Nanobody variants against ribosomal protein uL18

The target was uL18, a protein of the large ribosomal subunit of Staphylococcus haemolyticus. The site considered here spanned helices, loops and part of a strand, and carried both acidic and basic side chains.

Target sequence: MISKIDKNKVRLKRHARVRTKLSGTAEKPRLNVYRSNKHIYAQIIDDVKGETLVQASSKDKDIASDSTSKVDLSTKVGEAIAKKASDKGIKEIVFDRGGYLYHGRVKALAEAARESGLEF

Starting nanobody (VHH) sequence: QLQLVESGGGLVQAGGSLRLSCTASGSIHALGWFRQGPGKEREFVASIRWSDGRTYYADSVKGRFTISRDNAKNTLYLQMNSLKSEDTAVYYCAADERITGDTWRRHWGKGTRVTVSS

All structures and binding outcomes described here were computed predictions, not measurements. Residues are numbered sequentially along each chain, without an antibody numbering scheme. Each step mutated the parent, meaning the best nanobody so far, and was compared with it.

1. The first step made p.Ser47Thr + p.Arg54Gln in the starting nanobody, which had no reliable placement on the target and so no assignable contacts. The pair was predicted to impair binding. The variant could not be placed reliably either and was dropped.

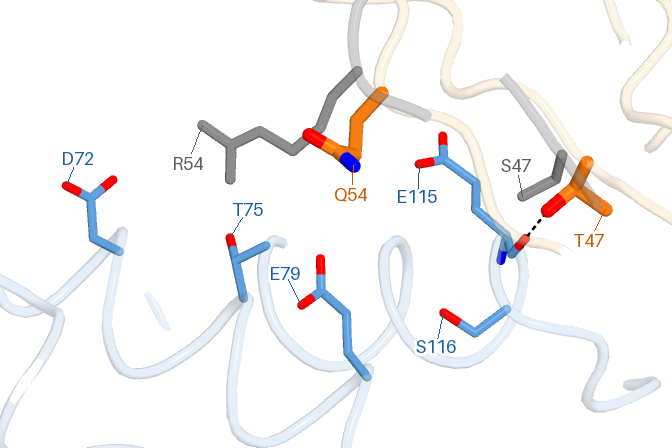
Close-up of p.Ser47Thr + p.Arg54Gln, with old side chains gray, new ones orange and target residues, including Thr75, Glu79 and Glu115, blue. Dashes in these pictures mark polar contacts in a single prediction; a bond that most other predictions lack is treated as absent in the text.

2. In p.Arg54Ser + p.Trp104Glu, two large residues with unknown partners gave way to a small polar one and an acid. This was predicted to be deleterious. The pose stayed uncertain, so no contact explained the result.

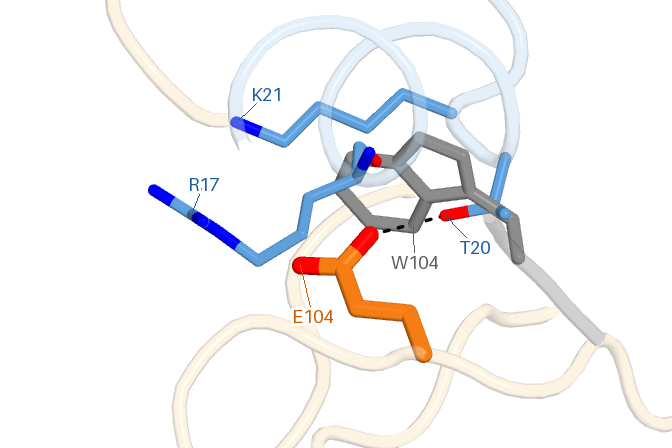
The p.Trp104Glu site with target Arg17, Thr20 and Lys21, the parent overlaid on the variant's pose.

3. Aromatic rings replaced two small polar side chains, neither with defined contacts, in p.Ser47Phe + p.Asp102Tyr. Binding was predicted to be impaired, and the added ring surface brought no dependable pose.

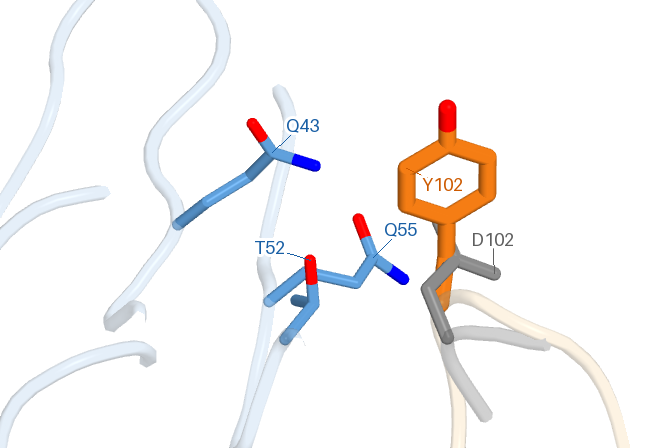
The p.Asp102Tyr site with target Gln43, Thr52 and Gln55, the parent overlaid on the variant's pose.

4. The mutations p.Asp102Met + p.Arg106Trp exchanged two charged residues of unknown role for hydrophobic ones. Their predicted effect was deleterious, and the nanobody's position remained unresolved.

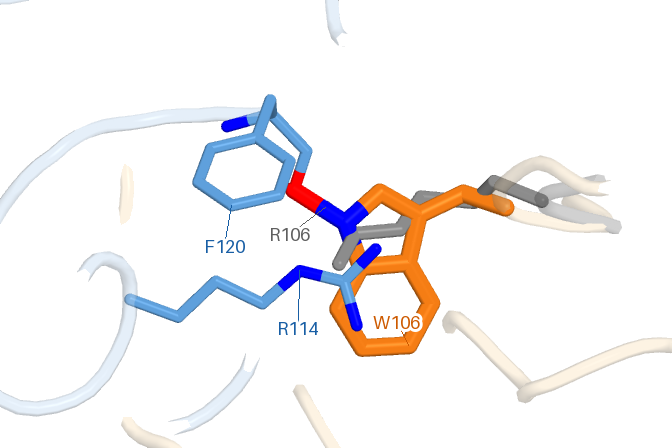
The p.Arg106Trp site with target Arg114 and Phe120, the parent overlaid on the variant's pose.

5. With p.Asp96Glu + p.Asp102Gly, one acid was lengthened and another removed, neither having an identifiable partner. The combination was predicted to impair binding. No trustworthy interface emerged to show why.

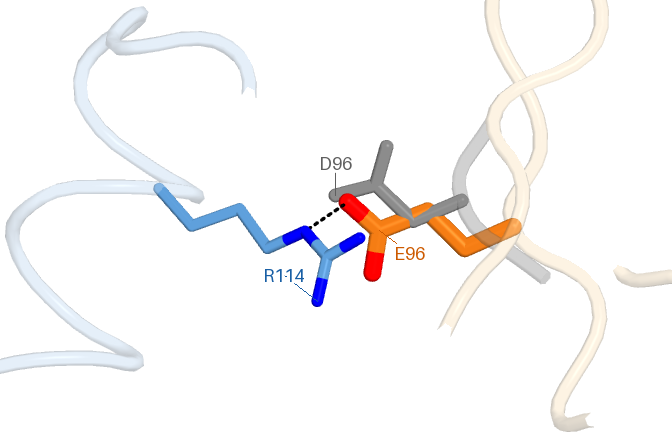
View of p.Asp96Glu with target Arg114.

6. The conservative pair p.Leu31Ile + p.Asp102Glu altered branching and length at positions without assigned contacts. It was predicted to be deleterious, and the binding mode was still undefined.

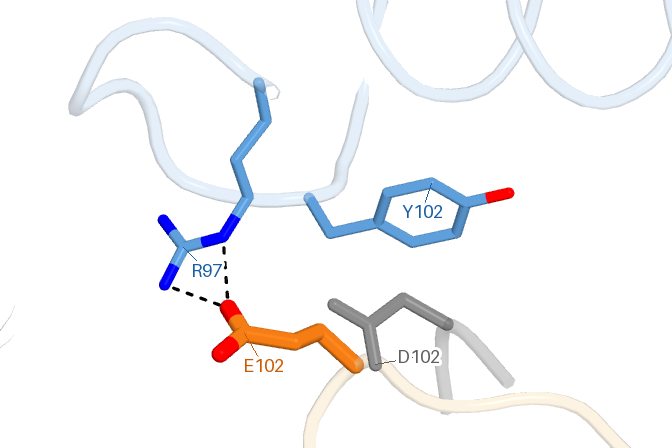
View of p.Asp102Glu with target Arg97 and Tyr102.

7. In p.Ala30Pro + p.Trp50Ile, proline restricted the backbone and an aliphatic group replaced an indole, again where contacts were unknown. Impaired binding was predicted, with no settled pose to interpret. The starting nanobody remained the parent.

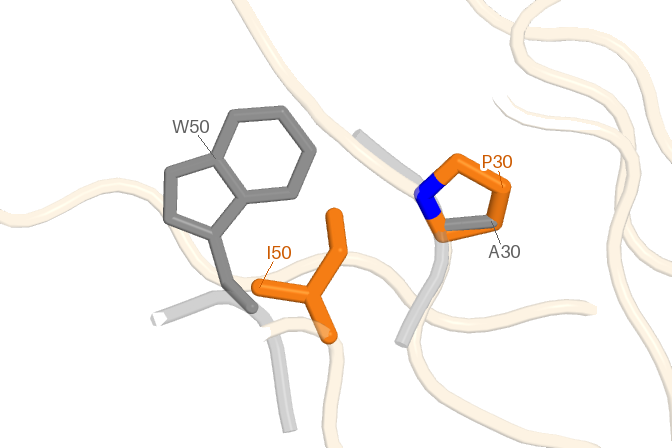
View of p.Ala30Pro + p.Trp50Ile, with no target residue near enough to draw.

8. The adjacent mutations p.Thr103Lys + p.Trp104Phe introduced a positive charge and a smaller aromatic ring in place of residues with no established partners. They were predicted to improve binding greatly, and the variant became the parent. An interface was now defined, in which Phe104 lay against target Arg114 while Lys103 made no lasting contact. A phenyl ring can pack along an arginine and may have fitted where the bulkier indole did not, although the two mutations were not separated.

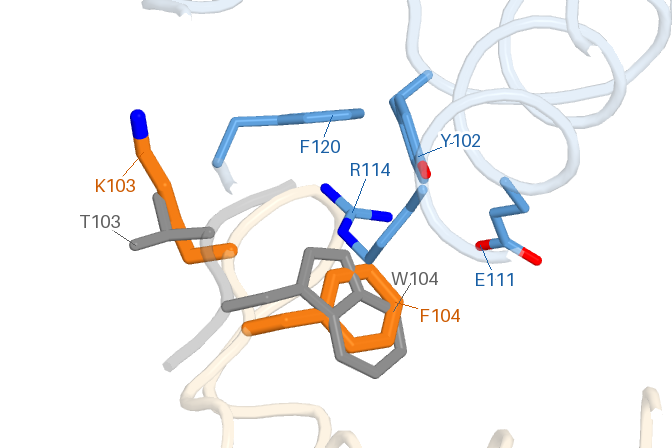
View of p.Thr103Lys + p.Trp104Phe with target Tyr102, Glu111, Arg114 and Phe120.

9. Next came p.Arg49Asn + p.Gly101Trp. In the parent, Arg49 packed against target Glu115 and formed a salt bridge with it, while Gly101 grazed target Tyr102. The pair was predicted to be strongly deleterious, and the nanobody could no longer be placed with confidence. Loss of the charge pair, crowding by tryptophan in place of a flexible glycine, or both could have been responsible.

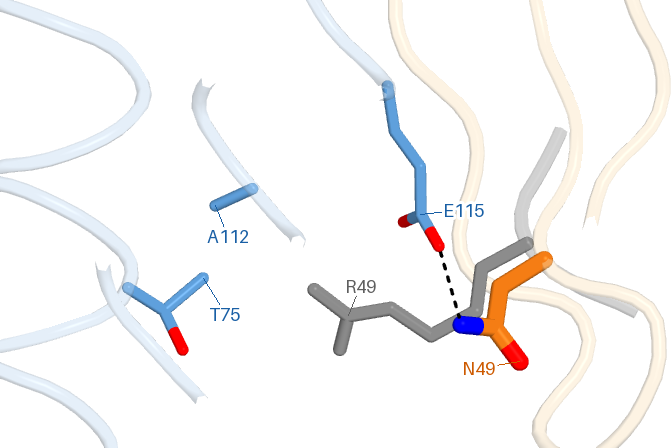
View of p.Arg49Asn with target Thr75, Ala112 and Glu115.

10. Before p.Tyr56Arg + p.Thr100Ser, Tyr56 rested against target Glu79, Glu115 and Ser116, and Thr100 had no persistent partner. The change was predicted to be beneficial and was carried forward. Arg56 kept those contacts, reached target Ala112 and formed salt bridges with both glutamates. Ser100 made no stable contact, and binder Arg54 left target Thr75. The likeliest source of the gain was a long cationic side chain between two acids, though a contribution from Ser100 was not excluded.

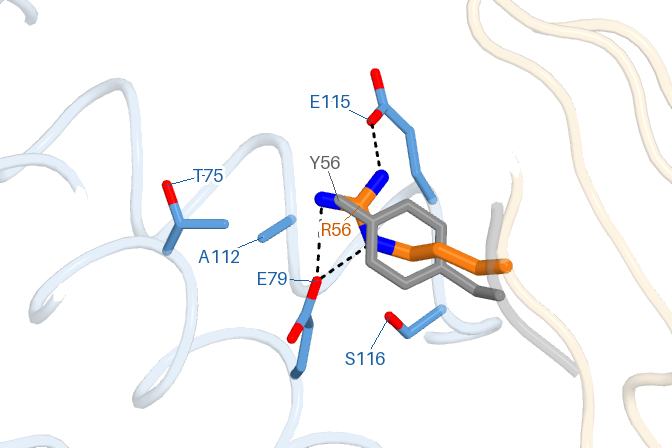
View of p.Tyr56Arg with target Glu79, Ala112, Glu115 and Ser116.

11. Two arginines were replaced in p.Arg56Lys + p.Arg98Asn. Arg56 had bridged target Glu79 and Glu115, and Arg98 had paired with target Glu111 while lying near the like charge of target Lys107. Binding was predicted to be severely impaired. Lys56 touched only target Ser116, and Asn98 found no steady partner. Binder His29 and Ala30 also lost target Glu115, although some packing appeared elsewhere. Lysine's charge apparently could not substitute for the broad guanidinium group, but the lost Glu111 bridge may have mattered as much.

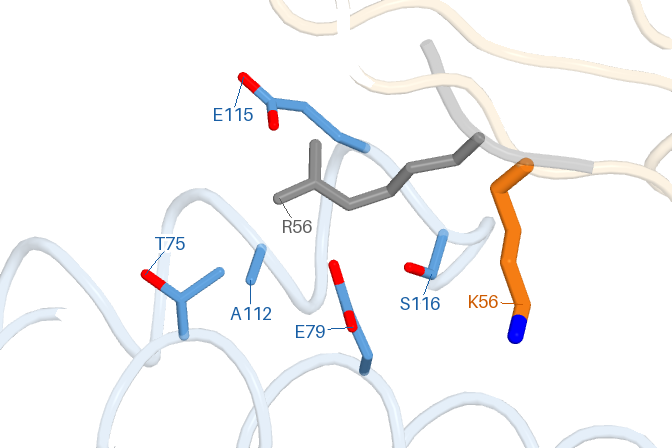
View of p.Arg56Lys with target Glu79, Ala112, Glu115 and Ser116.

12. The pair p.Leu31Met + p.Asp96Trp changed a leucine with no regular target contact and an aspartate that lay against target Arg114. It was predicted to improve binding and gave the next parent. Trp96 also packed against Arg114, Met31 stayed unengaged, and binder Arg106 gained packing with target Glu119. The indole plausibly offered the arginine a broader surface, although an indirect effect of Met31 remained possible.

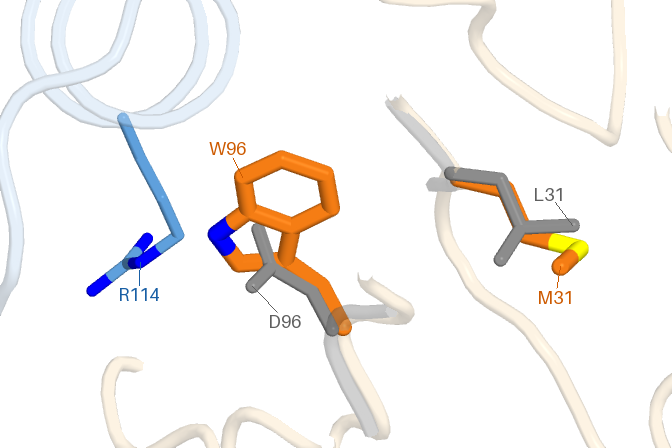
View of p.Leu31Met + p.Asp96Trp with target Arg114.

13. In p.Arg49Asn + p.Arg56Ser, short neutral residues replaced both arginines that paired with target Glu115, one of which also engaged target Glu79. The predicted outcome was deleterious. Asn49 retained packing with Glu115 and hydrogen-bonded to it, Ser56 hydrogen-bonded to target Ser116, and binder Arg54 returned to target Thr75. These neutral contacts probably compensated only partly for the lost salt bridges.

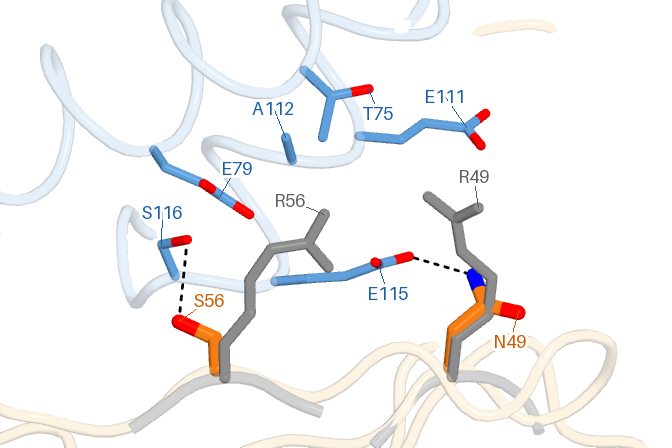
View of p.Arg49Asn + p.Arg56Ser with target Thr75, Glu79, Glu115 and Ser116.

14. The mutations p.Gly101Val + p.Phe104Pro replaced the glycine that brushed target Tyr102 and the ring that leaned on target Arg114. They were predicted to impair binding. Both new residues kept those contacts, but target Glu111 changed its salt-bridge partner from binder Arg98 to Arg49. A stiffer loop or the missing aromatic face may have been costly, though the contacts gave no clear explanation.

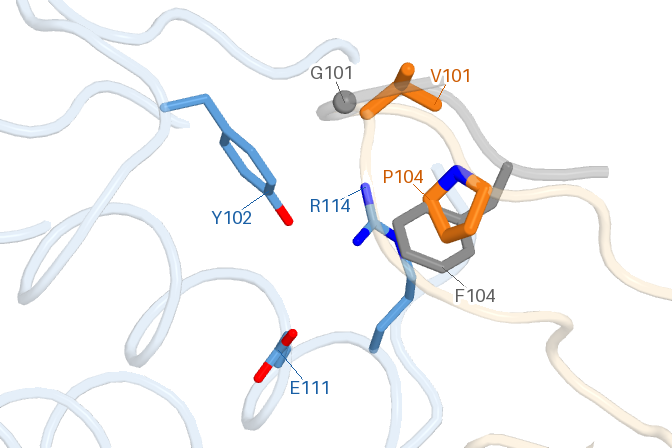
View of p.Gly101Val + p.Phe104Pro with target Tyr102, Glu111 and Arg114.

15. With p.His29Arg + p.Ser47His, two hydrogen-bonding residues were enlarged. His29 had bonded to target Glu115, and Ser47 to that residue's backbone. A strongly deleterious effect was predicted, and no reliable pose survived. The space around Glu115 may have been too tight for larger groups, even one of complementary charge.

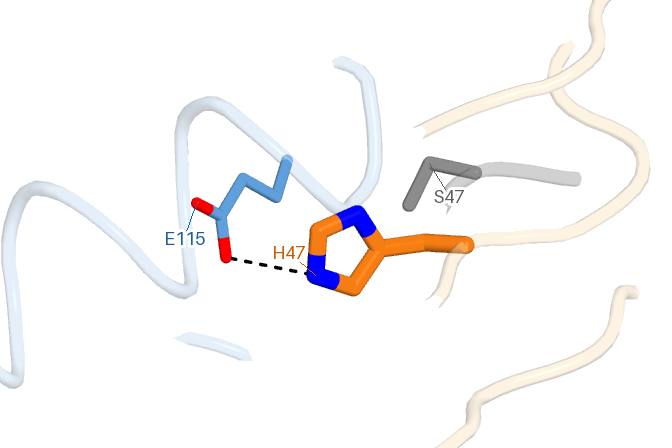
View of p.Ser47His with target Glu115.

16. The pair p.Arg56Glu + p.Arg106Ile reversed one charge and removed another. Arg56 had bridged target Glu79 and Glu115, while Arg106 had paired with target Glu119 and hydrogen-bonded to the backbone of target Leu118. The mutations were predicted to impair binding greatly, and the placement became uncertain. Repulsion between Glu56 and the target's acids was a likely cause, as was isoleucine's inability to make polar side-chain contacts.

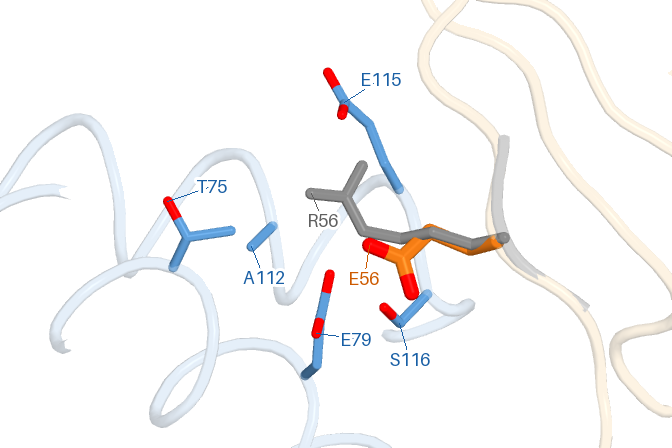
The p.Arg56Glu site with target Glu79, Glu115 and Ser116, the variant overlaid on the parent's pose.

17. In p.His29Tyr + p.Phe104Asp, the outgoing histidine had hydrogen-bonded to target Glu115 and the phenylalanine had rested on target Arg114. The combination was predicted to be deleterious. Asp104 kept the packing and added a salt bridge to Arg114 and a main-chain hydrogen bond with target Phe120. However, Tyr29 only skimmed target Arg114 and Glu115, binder Ala30 lost Glu115, and binder Arg42 lost its bridge to target Glu119. These losses, perhaps with that of the phenyl ring, seemed to outweigh the new bonds.

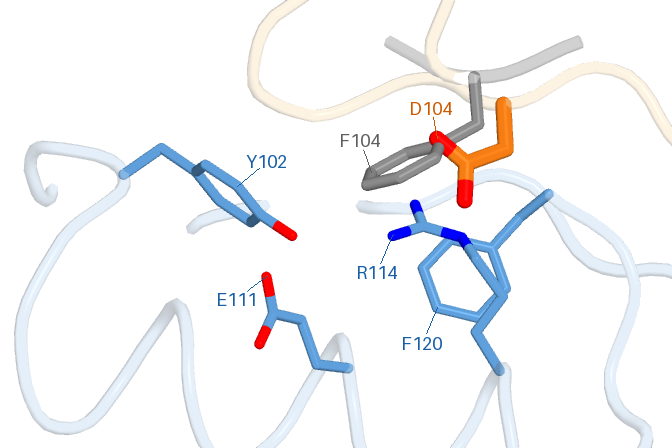
View of p.Phe104Asp with target Tyr102, Glu111, Arg114 and Phe120.

The best design overall came from step 12 and was predicted to bind far better than the start. It carried p.Leu31Met + p.Tyr56Arg + p.Asp96Trp + p.Thr100Ser + p.Thr103Lys + p.Trp104Phe.

Final sequence: QLQLVESGGGLVQAGGSLRLSCTASGSIHAMGWFRQGPGKEREFVASIRWSDGRTRYADSVKGRFTISRDNAKNTLYLQMNSLKSEDTAVYYCAAWERISGDKFRRHWGKGTRVTVSS

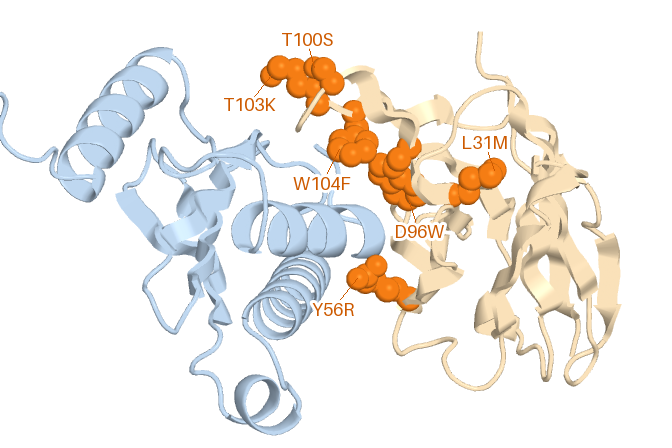
The whole final complex, with the target pale blue, the nanobody pale orange and side chains that differ from the start as orange spheres.

The predictions favored a binder that met the target's glutamates with arginines: Arg56 at Glu79 and Glu115, Arg49 at Glu115, Arg98 at Glu111, and Arg42 and Arg106 at Glu119. Target Glu115 was the hub, also contacted by binder His29, Ala30, Phe44 and Ser47. Around target Arg114, the preferred designs placed aromatic rings, Trp96 and Phe104. Binder Glu41, Asp59 and Asp102 completed the charge pattern, pairing with target Lys91, Lys83 and Arg97 respectively.

The predictions disfavored variants that replaced the binder's arginines at 49, 56, 98 or 106, even with lysine at 56. The same held for those that enlarged positions 29, 47 or 101, replaced Asp102, or put an acid or proline at 104. Because the mutations came in pairs, each of these single-position preferences remained an inference.